# Tuning a minibinder against a DUF4625 protein

An exposed beta sheet is an awkward surface to grip. On this DUF4625 domain-containing protein from Bacteroidota, the site mixes glutamines and charged side chains with small hydrophobic patches, so a binder has to bury carbon while compensating polar groups for the water they lose.

Target sequence: MKQSYPIFGAYKLLTALLLAAPLSACDNLFGQEVARLPINVISKPGQEVVKETTLQLQQGEELAIWSDMDMAYDGEAPVRFQVQILQNGAPYQQLELDPTEKNVTVGEVKTSVNDKTSWSFTGKSGTLTAPTSGTYTFKARLVAAPNPSLVIKKAELVLKK

Starting 63-residue minibinder: MIEKYIETLKNGTEKERRQAIKDLKVFAAYEPEEFLKYSPEVAIEIGIDPKDFNIEDFVFSLN

In silico complex, binder last:
Amino acid sequence: MKQSYPIFGAYKLLTALLLAAPLSACDNLFGQEVARLPINVISKPGQEVVKETTLQLQQGEELAIWSDMDMAYDGEAPVRFQVQILQNGAPYQQLELDPTEKNVTVGEVKTSVNDKTSWSFTGKSGTLTAPTSGTYTFKARLVAAPNPSLVIKKAELVLKK
Amino acid sequence: MIEKYIETLKNGTEKERRQAIKDLKVFAAYEPEEFLKYSPEVAIEIGIDPKDFNIEDFVFSLN
Repeated sequence: MKQSYPIFGAYKLLTALLLAAPLSACDNLFGQEVARLPINVISKPGQEVVKETTLQLQQGEELAIWSDMDMAYDGEAPVRFQVQILQNGAPYQQLELDPTEKNVTVGEVKTSVNDKTSWSFTGKSGTLTAPTSGTYTFKARLVAAPNPSLVIKKAELVLKK
Repeated sequence: MIEKYIETLKNGTEKERRQAIKDLKVFAAYEPEEFLKYSPEVAIEIGIDPKDFNIEDFVFSLN
């Protein structure tokens, strides 16, 4: 007569695996984060804040540079990331990135009321395609036009493959 | 490296010149000693009297 298998245990195992998978997929939207530069502080003359990270890249590999921003200000507050890329320890490329000039944007919330702006987003600000396999170092700092009201709650570069 | 940016200031399109200026600001930020060897030439190409050129103002300008 019939062979019966315990169905109850198989359902628990499958359910656990399914729950784990969706979380991983959300973390990889628009590529996989491989590094993060938590700059968060505006550099000023004599008070520079530079963050750096080092990656191994293969020839032809594309790396996306995302800006993860949360800021508030009155009036205008232009900001820039100044990025130097070293290839095997030697200066290779310079990038000045405007995080508000974004081609792709995730999670944007902006309010502007009575000349007061609150603005948060994650936006794609640049790319690098590695011309040769090697060690790539990213040095970054944040600069801003003078604005005493400017508060940087978050200003990070996120490197994604 | 810096010579390529300077060549672009001299001979590039307006779009290429604007990009080279951005690249030179970042170069000056991270390689100030090397940049200063060329800063009089950079000043001339961007329309500033070399005697009035200030690397700090250049690097921290967002114009």

All structures and effects here were computed by modelling the complex, and none was measured. Each mutant was built on the best design so far, called the template, and compared with it.

## V26->T

V26, in the binder's second helix, rested against target residues Q82, V83, Q94 and E96. By the model's reckoning, V26->T made a weaker binder than the template. Threonine hydrogen-bonded to the target's E96, but the binder's K22 now lay near the like-charged target R80. That repulsion, or the cost of burying a hydroxyl, may have outweighed the new bond.

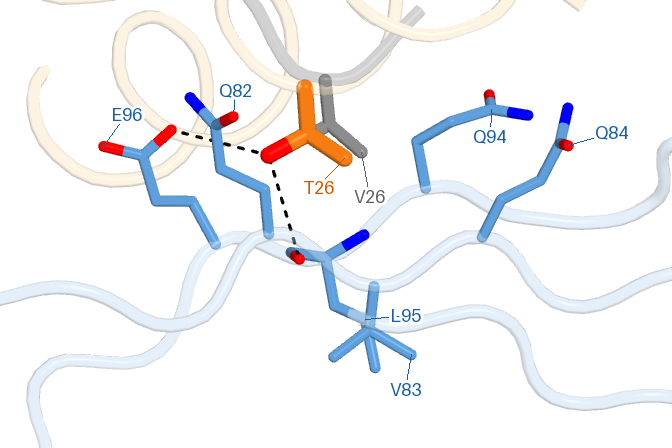
V26->T, with the old side chain gray, the new one orange, and target residues including Q82, Q94 and E96 blue. Only one of the repeated predictions is pictured each time, with dashes for its possible hydrogen bonds; only those that persist from model to model count as bonds in the text.

## Y30->K

Y30, also in helix 2, lay across the target's V50, Q82, V83, Q84, K139 and R141, making hydrogen bonds to the backbone. Predicted engagement of the target waned sharply with Y30->K. The model could not place the mutant reliably; presumably a thin, charged lysine could not replace the broad ring.

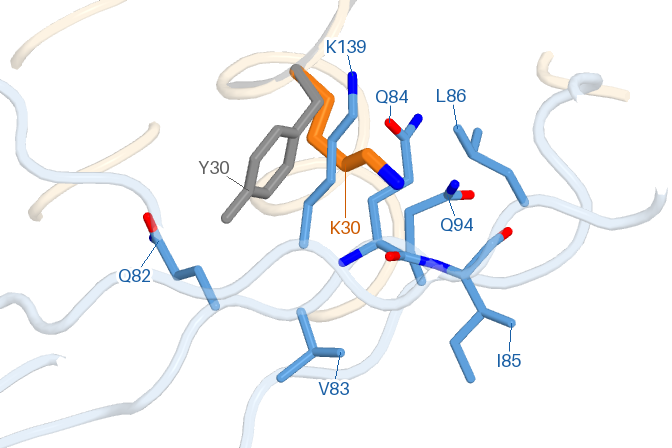
Y30->K overlaid on the template's pose, near target Q82, V83, Q84 and K139.

## E56->I

E56, in the binder's fourth helix, touched the target's P45. E56->I was predicted to weaken binding greatly. No trustworthy binding arrangement emerged, and the modest original contact does not explain so large a loss.

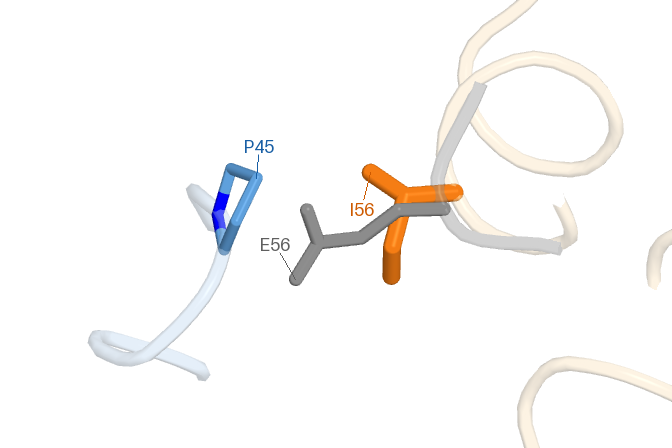
E56->I overlaid on the template's pose, beside target P45.

## E31->D

E31, in the loop after helix 2, hydrogen-bonded to the target's Q84. With E31->D installed, the design was expected to be a far inferior binder. Its position on the target became uncertain. Aspartate keeps the charge but is one methylene shorter, so reach may have mattered.

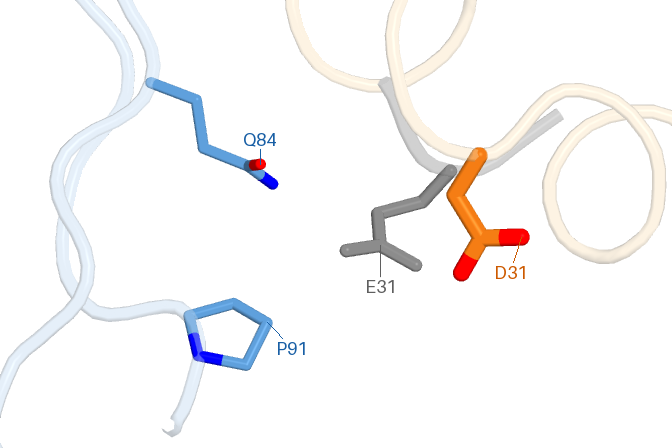
E31->D with target Q84 and P91.

## F60->Y

F60, in helix 4, sat against the target's K44, P45, R141 and V143. The model judged F60->Y probably a better binder, and it became the template. Tyrosine added hydrogen bonds to the target's E48, R141 and K44 backbone, and also touched S43. Its hydroxyl likely satisfied polar groups around a patch that already suited a ring.

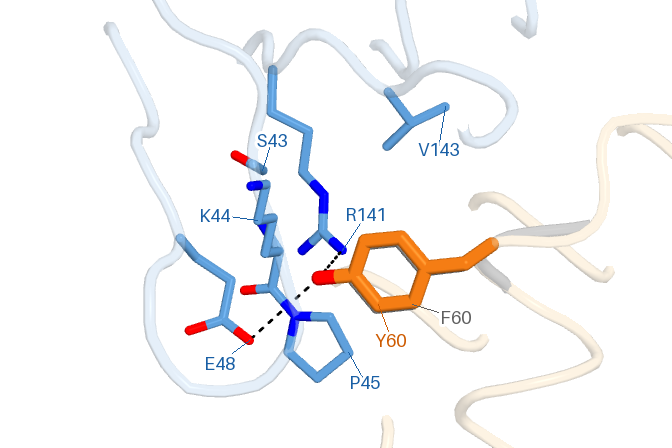
F60->Y among target K44, P45, E48, R141 and V143.

## Y30->F

The binder's Y30 combined ring packing with hydrogen bonds to the target backbone at Q82, K139 and R141. When Y30->F was made, predicted binding stayed about level, and the template kept tyrosine. Phenylalanine lost those bonds but preserved the packing and added the target's A140, suggesting that the ring did most of the work.

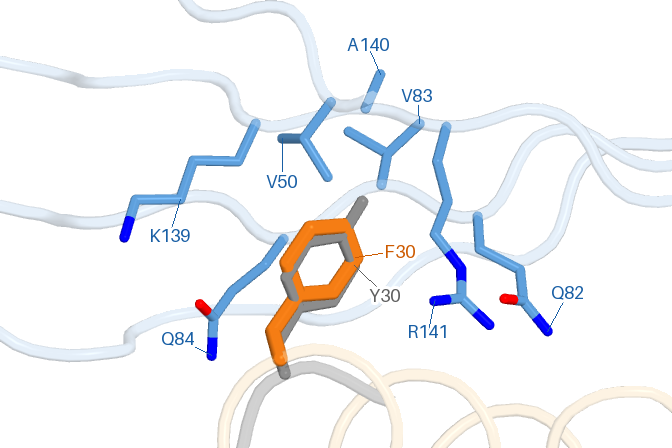
Y30->F with target V50, Q82, Q84, K139 and R141.

## Y60->M

The binder's new Y60 linked the target loop around K44 and E48 to R141 and V143. The model rated Y60->M a far weaker binder than the template. Methionine reached only V143, and the binder's L62 lost contact with target V79 and V143. A flexible chain apparently replaced neither the ring nor its hydroxyl.

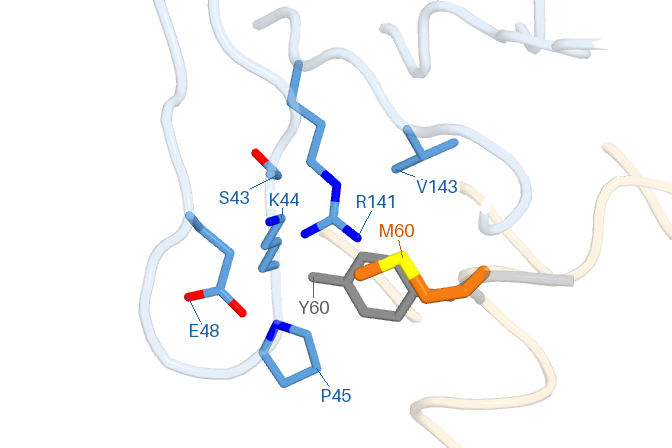
Y60->M with target K44, P45, E48, R141 and V143.

## D23->Q

D23, in helix 2, only grazed the target's Q94. Modelled engagement intensified with D23->Q, which joined Y60 in the template. Glutamine settled against Q94, and the binder's K22 gained contact with target E96. A longer, neutral side chain probably spanned the gap more comfortably.

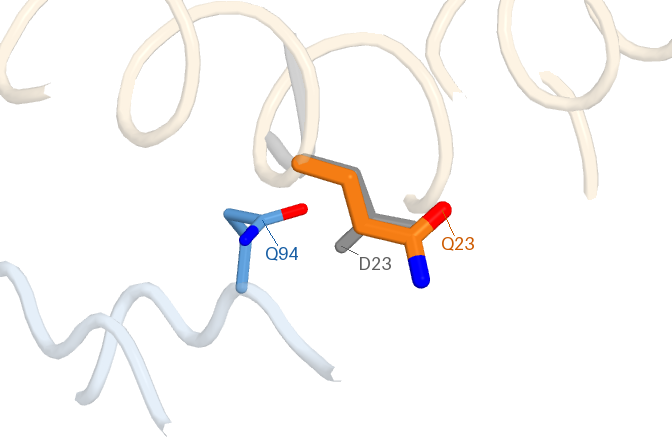
D23->Q beside target Q94.

## F27->M

F27, one helical turn along, also leaned on the target's Q94. F27->M left predicted binding essentially as it was and was not kept. Methionine maintained the Q94 contact, so this spot seemed not to require an aromatic ring.

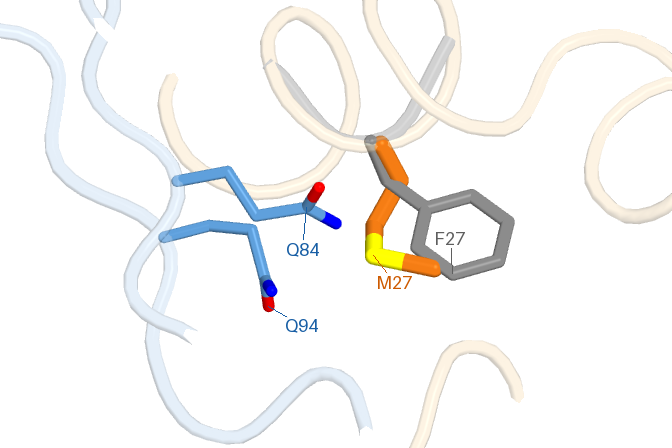
F27->M with target Q84 and Q94.

## A29->L

A29, in helix 2, hydrogen-bonded through its backbone to the target's R141. With A29->L in place, the model expected an inferior binder. Leucine pressed against target Q82 and R141, while that hydrogen bond disappeared, as did the packing of binder Y30 against R141. It may have been too bulky, though the contacts alone do not settle this.

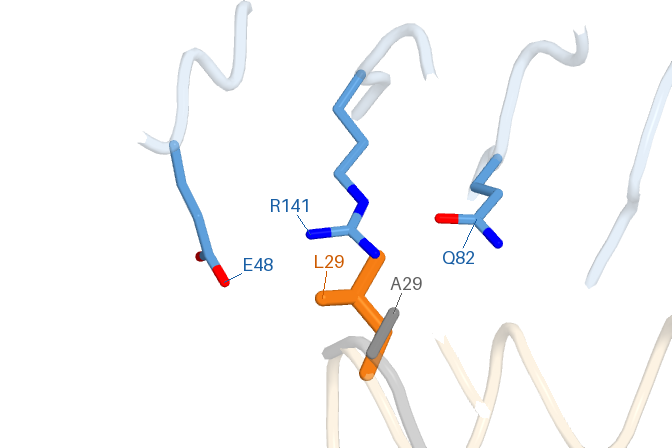
A29->L with target E48, Q82 and R141.

## A29->V

The template still had A29 and its backbone bond to target R141. A29->V emerged from the model as a likely better binder and was carried forward. Valine rested on R141 without reaching target Q82. As with leucine, the backbone bond went, binder E31 met target P91, and binder Y60 replaced Y30 in packing against R141. Those shared shifts cannot explain the opposite outcomes, so valine's smaller size is the likelier reason.

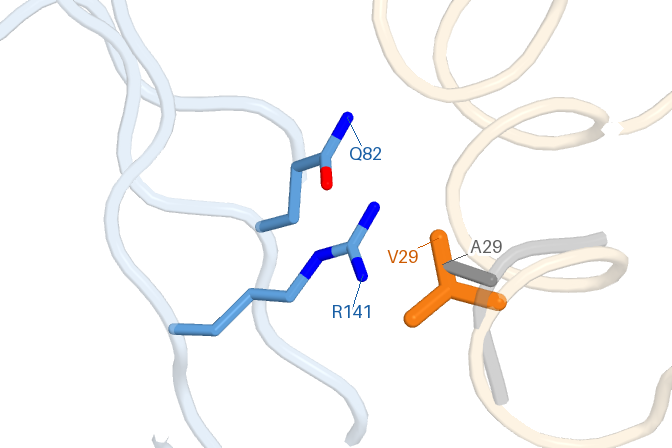
A29->V with target Q82 and R141.

## M1->Q

M1, at the binder's amino terminus, lay against the target's P91 and Y92. Making M1->Q left computed binding about where it was, and the template stood. Glutamine merely brushed target residues P91 through Q94. Binder K25 gained a salt bridge to target E96, while binder Q23 lost its Q94 contact. Either these changes balanced or the terminus contributed little.

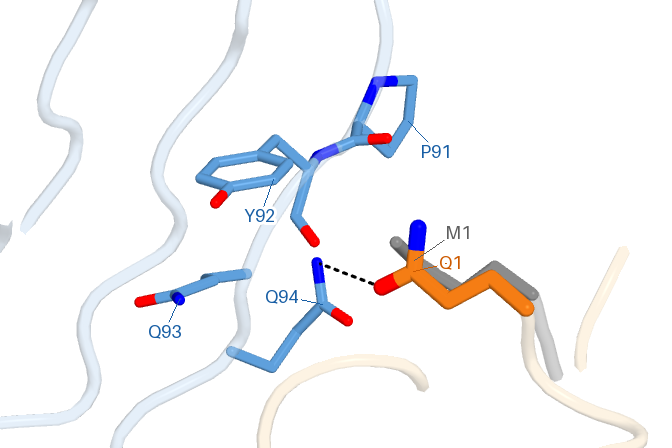
M1->Q with target P91, Y92, Q93 and Q94.

## Y30->K alongside V29

In the updated template, Y30 still covered target V50, Q82, V83, Q84 and K139. Predicted engagement fell steeply with Y30->K. Once more the model found no dependable placement, suggesting that gains elsewhere could not make up for the missing ring.

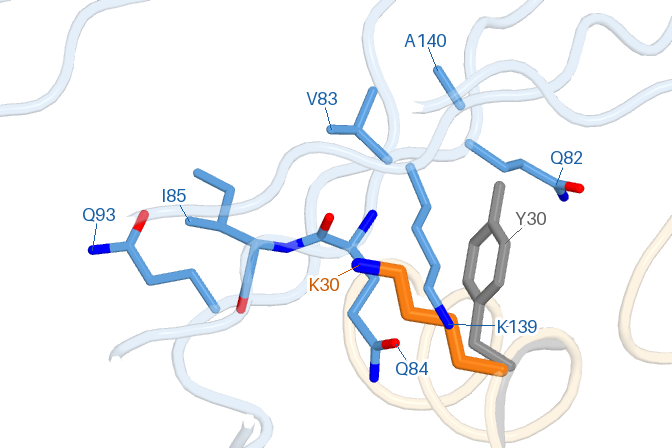
Y30->K overlaid on the template's pose, near target Q82, Q84, K139 and A140.

## F27->Y

The binder's F27 still rested on target Q94. F27->Y made no appreciable difference to predicted binding and was not adopted. Tyrosine held the same contact and formed no hydrogen bond to the target, so its hydroxyl apparently had little to offer here.

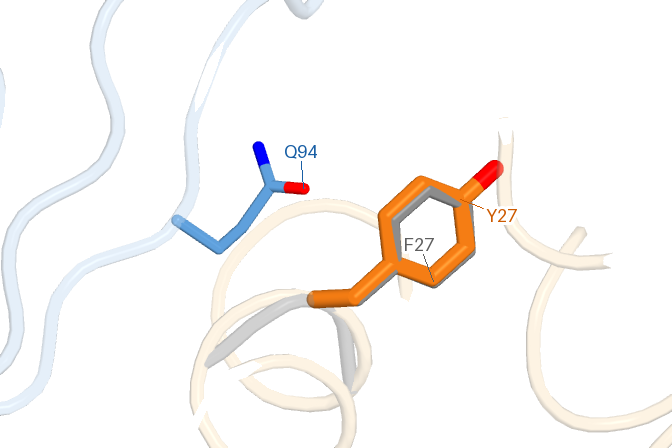
F27->Y beside target Q94.

## L62->F

L62, in the binder's tail, nestled among target P78, V79, R80, V143, A144 and A145. With L62->F installed, the design was modelled as a roughly equivalent binder, so leucine stayed. Phenylalanine touched the same residues, suggesting that this largely nonpolar patch accepts either side chain.

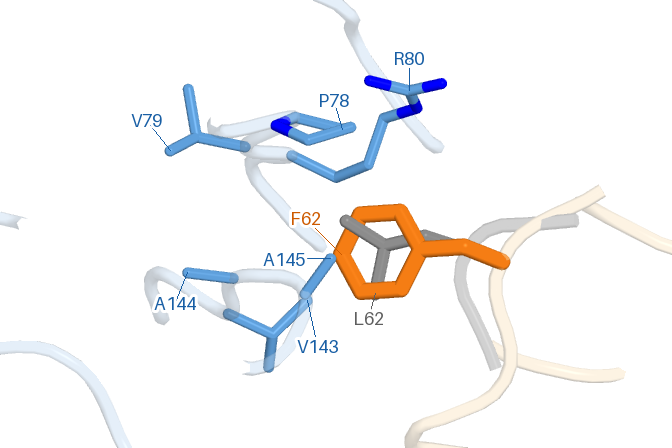
L62->F among target P78, V79, R80, V143, A144 and A145.

## Y30->F alongside V29

Besides packing across the sheet, the binder's Y30 now hydrogen-bonded to the target backbone at Q82 and R141. The model marked Y30->F as probably neutral, and the template was unchanged. The ring again kept its packing and added target A140 while those bonds vanished, further evidence that the hydroxyl was dispensable.

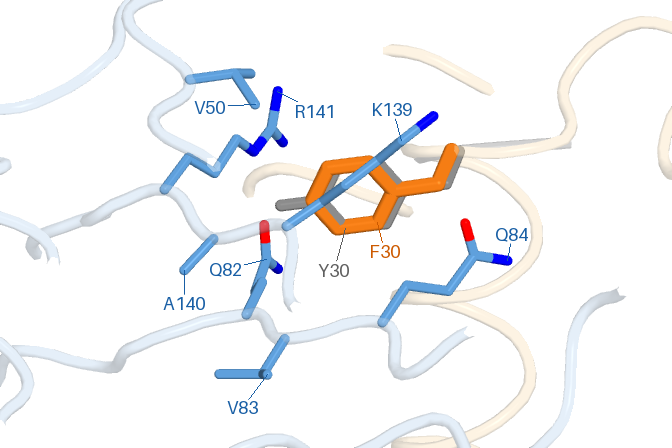
Y30->F with target V50, Q82, Q84, K139 and A140.

## The design with D23->Q, A29->V and F60->Y

The best design carried these three mutations. Its interface was modelled with confidence, and it was predicted to bind far better than the starting binder.

Final sequence: MIEKYIETLKNGTEKERRQAIKQLKVFAVYEPEEFLKYSPEVAIEIGIDPKDFNIEDFVYSLN

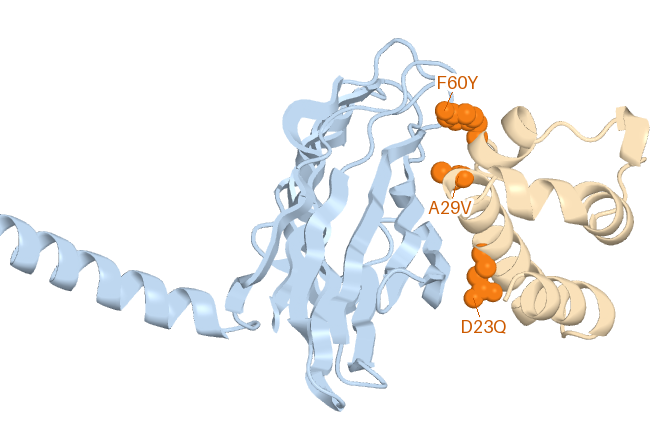
The final complex, with the target pale blue, the binder pale orange, and the side chains from D23->Q, A29->V and F60->Y as orange spheres.

## What this target wants

The predictions favor two aromatic anchors on the binder. Position 30 needs a ring to lie across the target's strands, and tyrosine and phenylalanine serve about equally. Position 60 prefers tyrosine, whose hydroxyl can find partners around target K44, E48 and R141.

Around those anchors, the model favors valine at binder positions 26 and 29, glutamine at 23, and glutamate at 31 and 56. There is more freedom elsewhere: position 62 accepts leucine or phenylalanine, 27 accepts phenylalanine, methionine or tyrosine, and 1 tolerates glutamine.

The largest predicted losses argue against lysine at 30, methionine at 60, aspartate at 31 and isoleucine at 56. Smaller but clear penalties argue against polar threonine at 26 and bulky leucine at 29.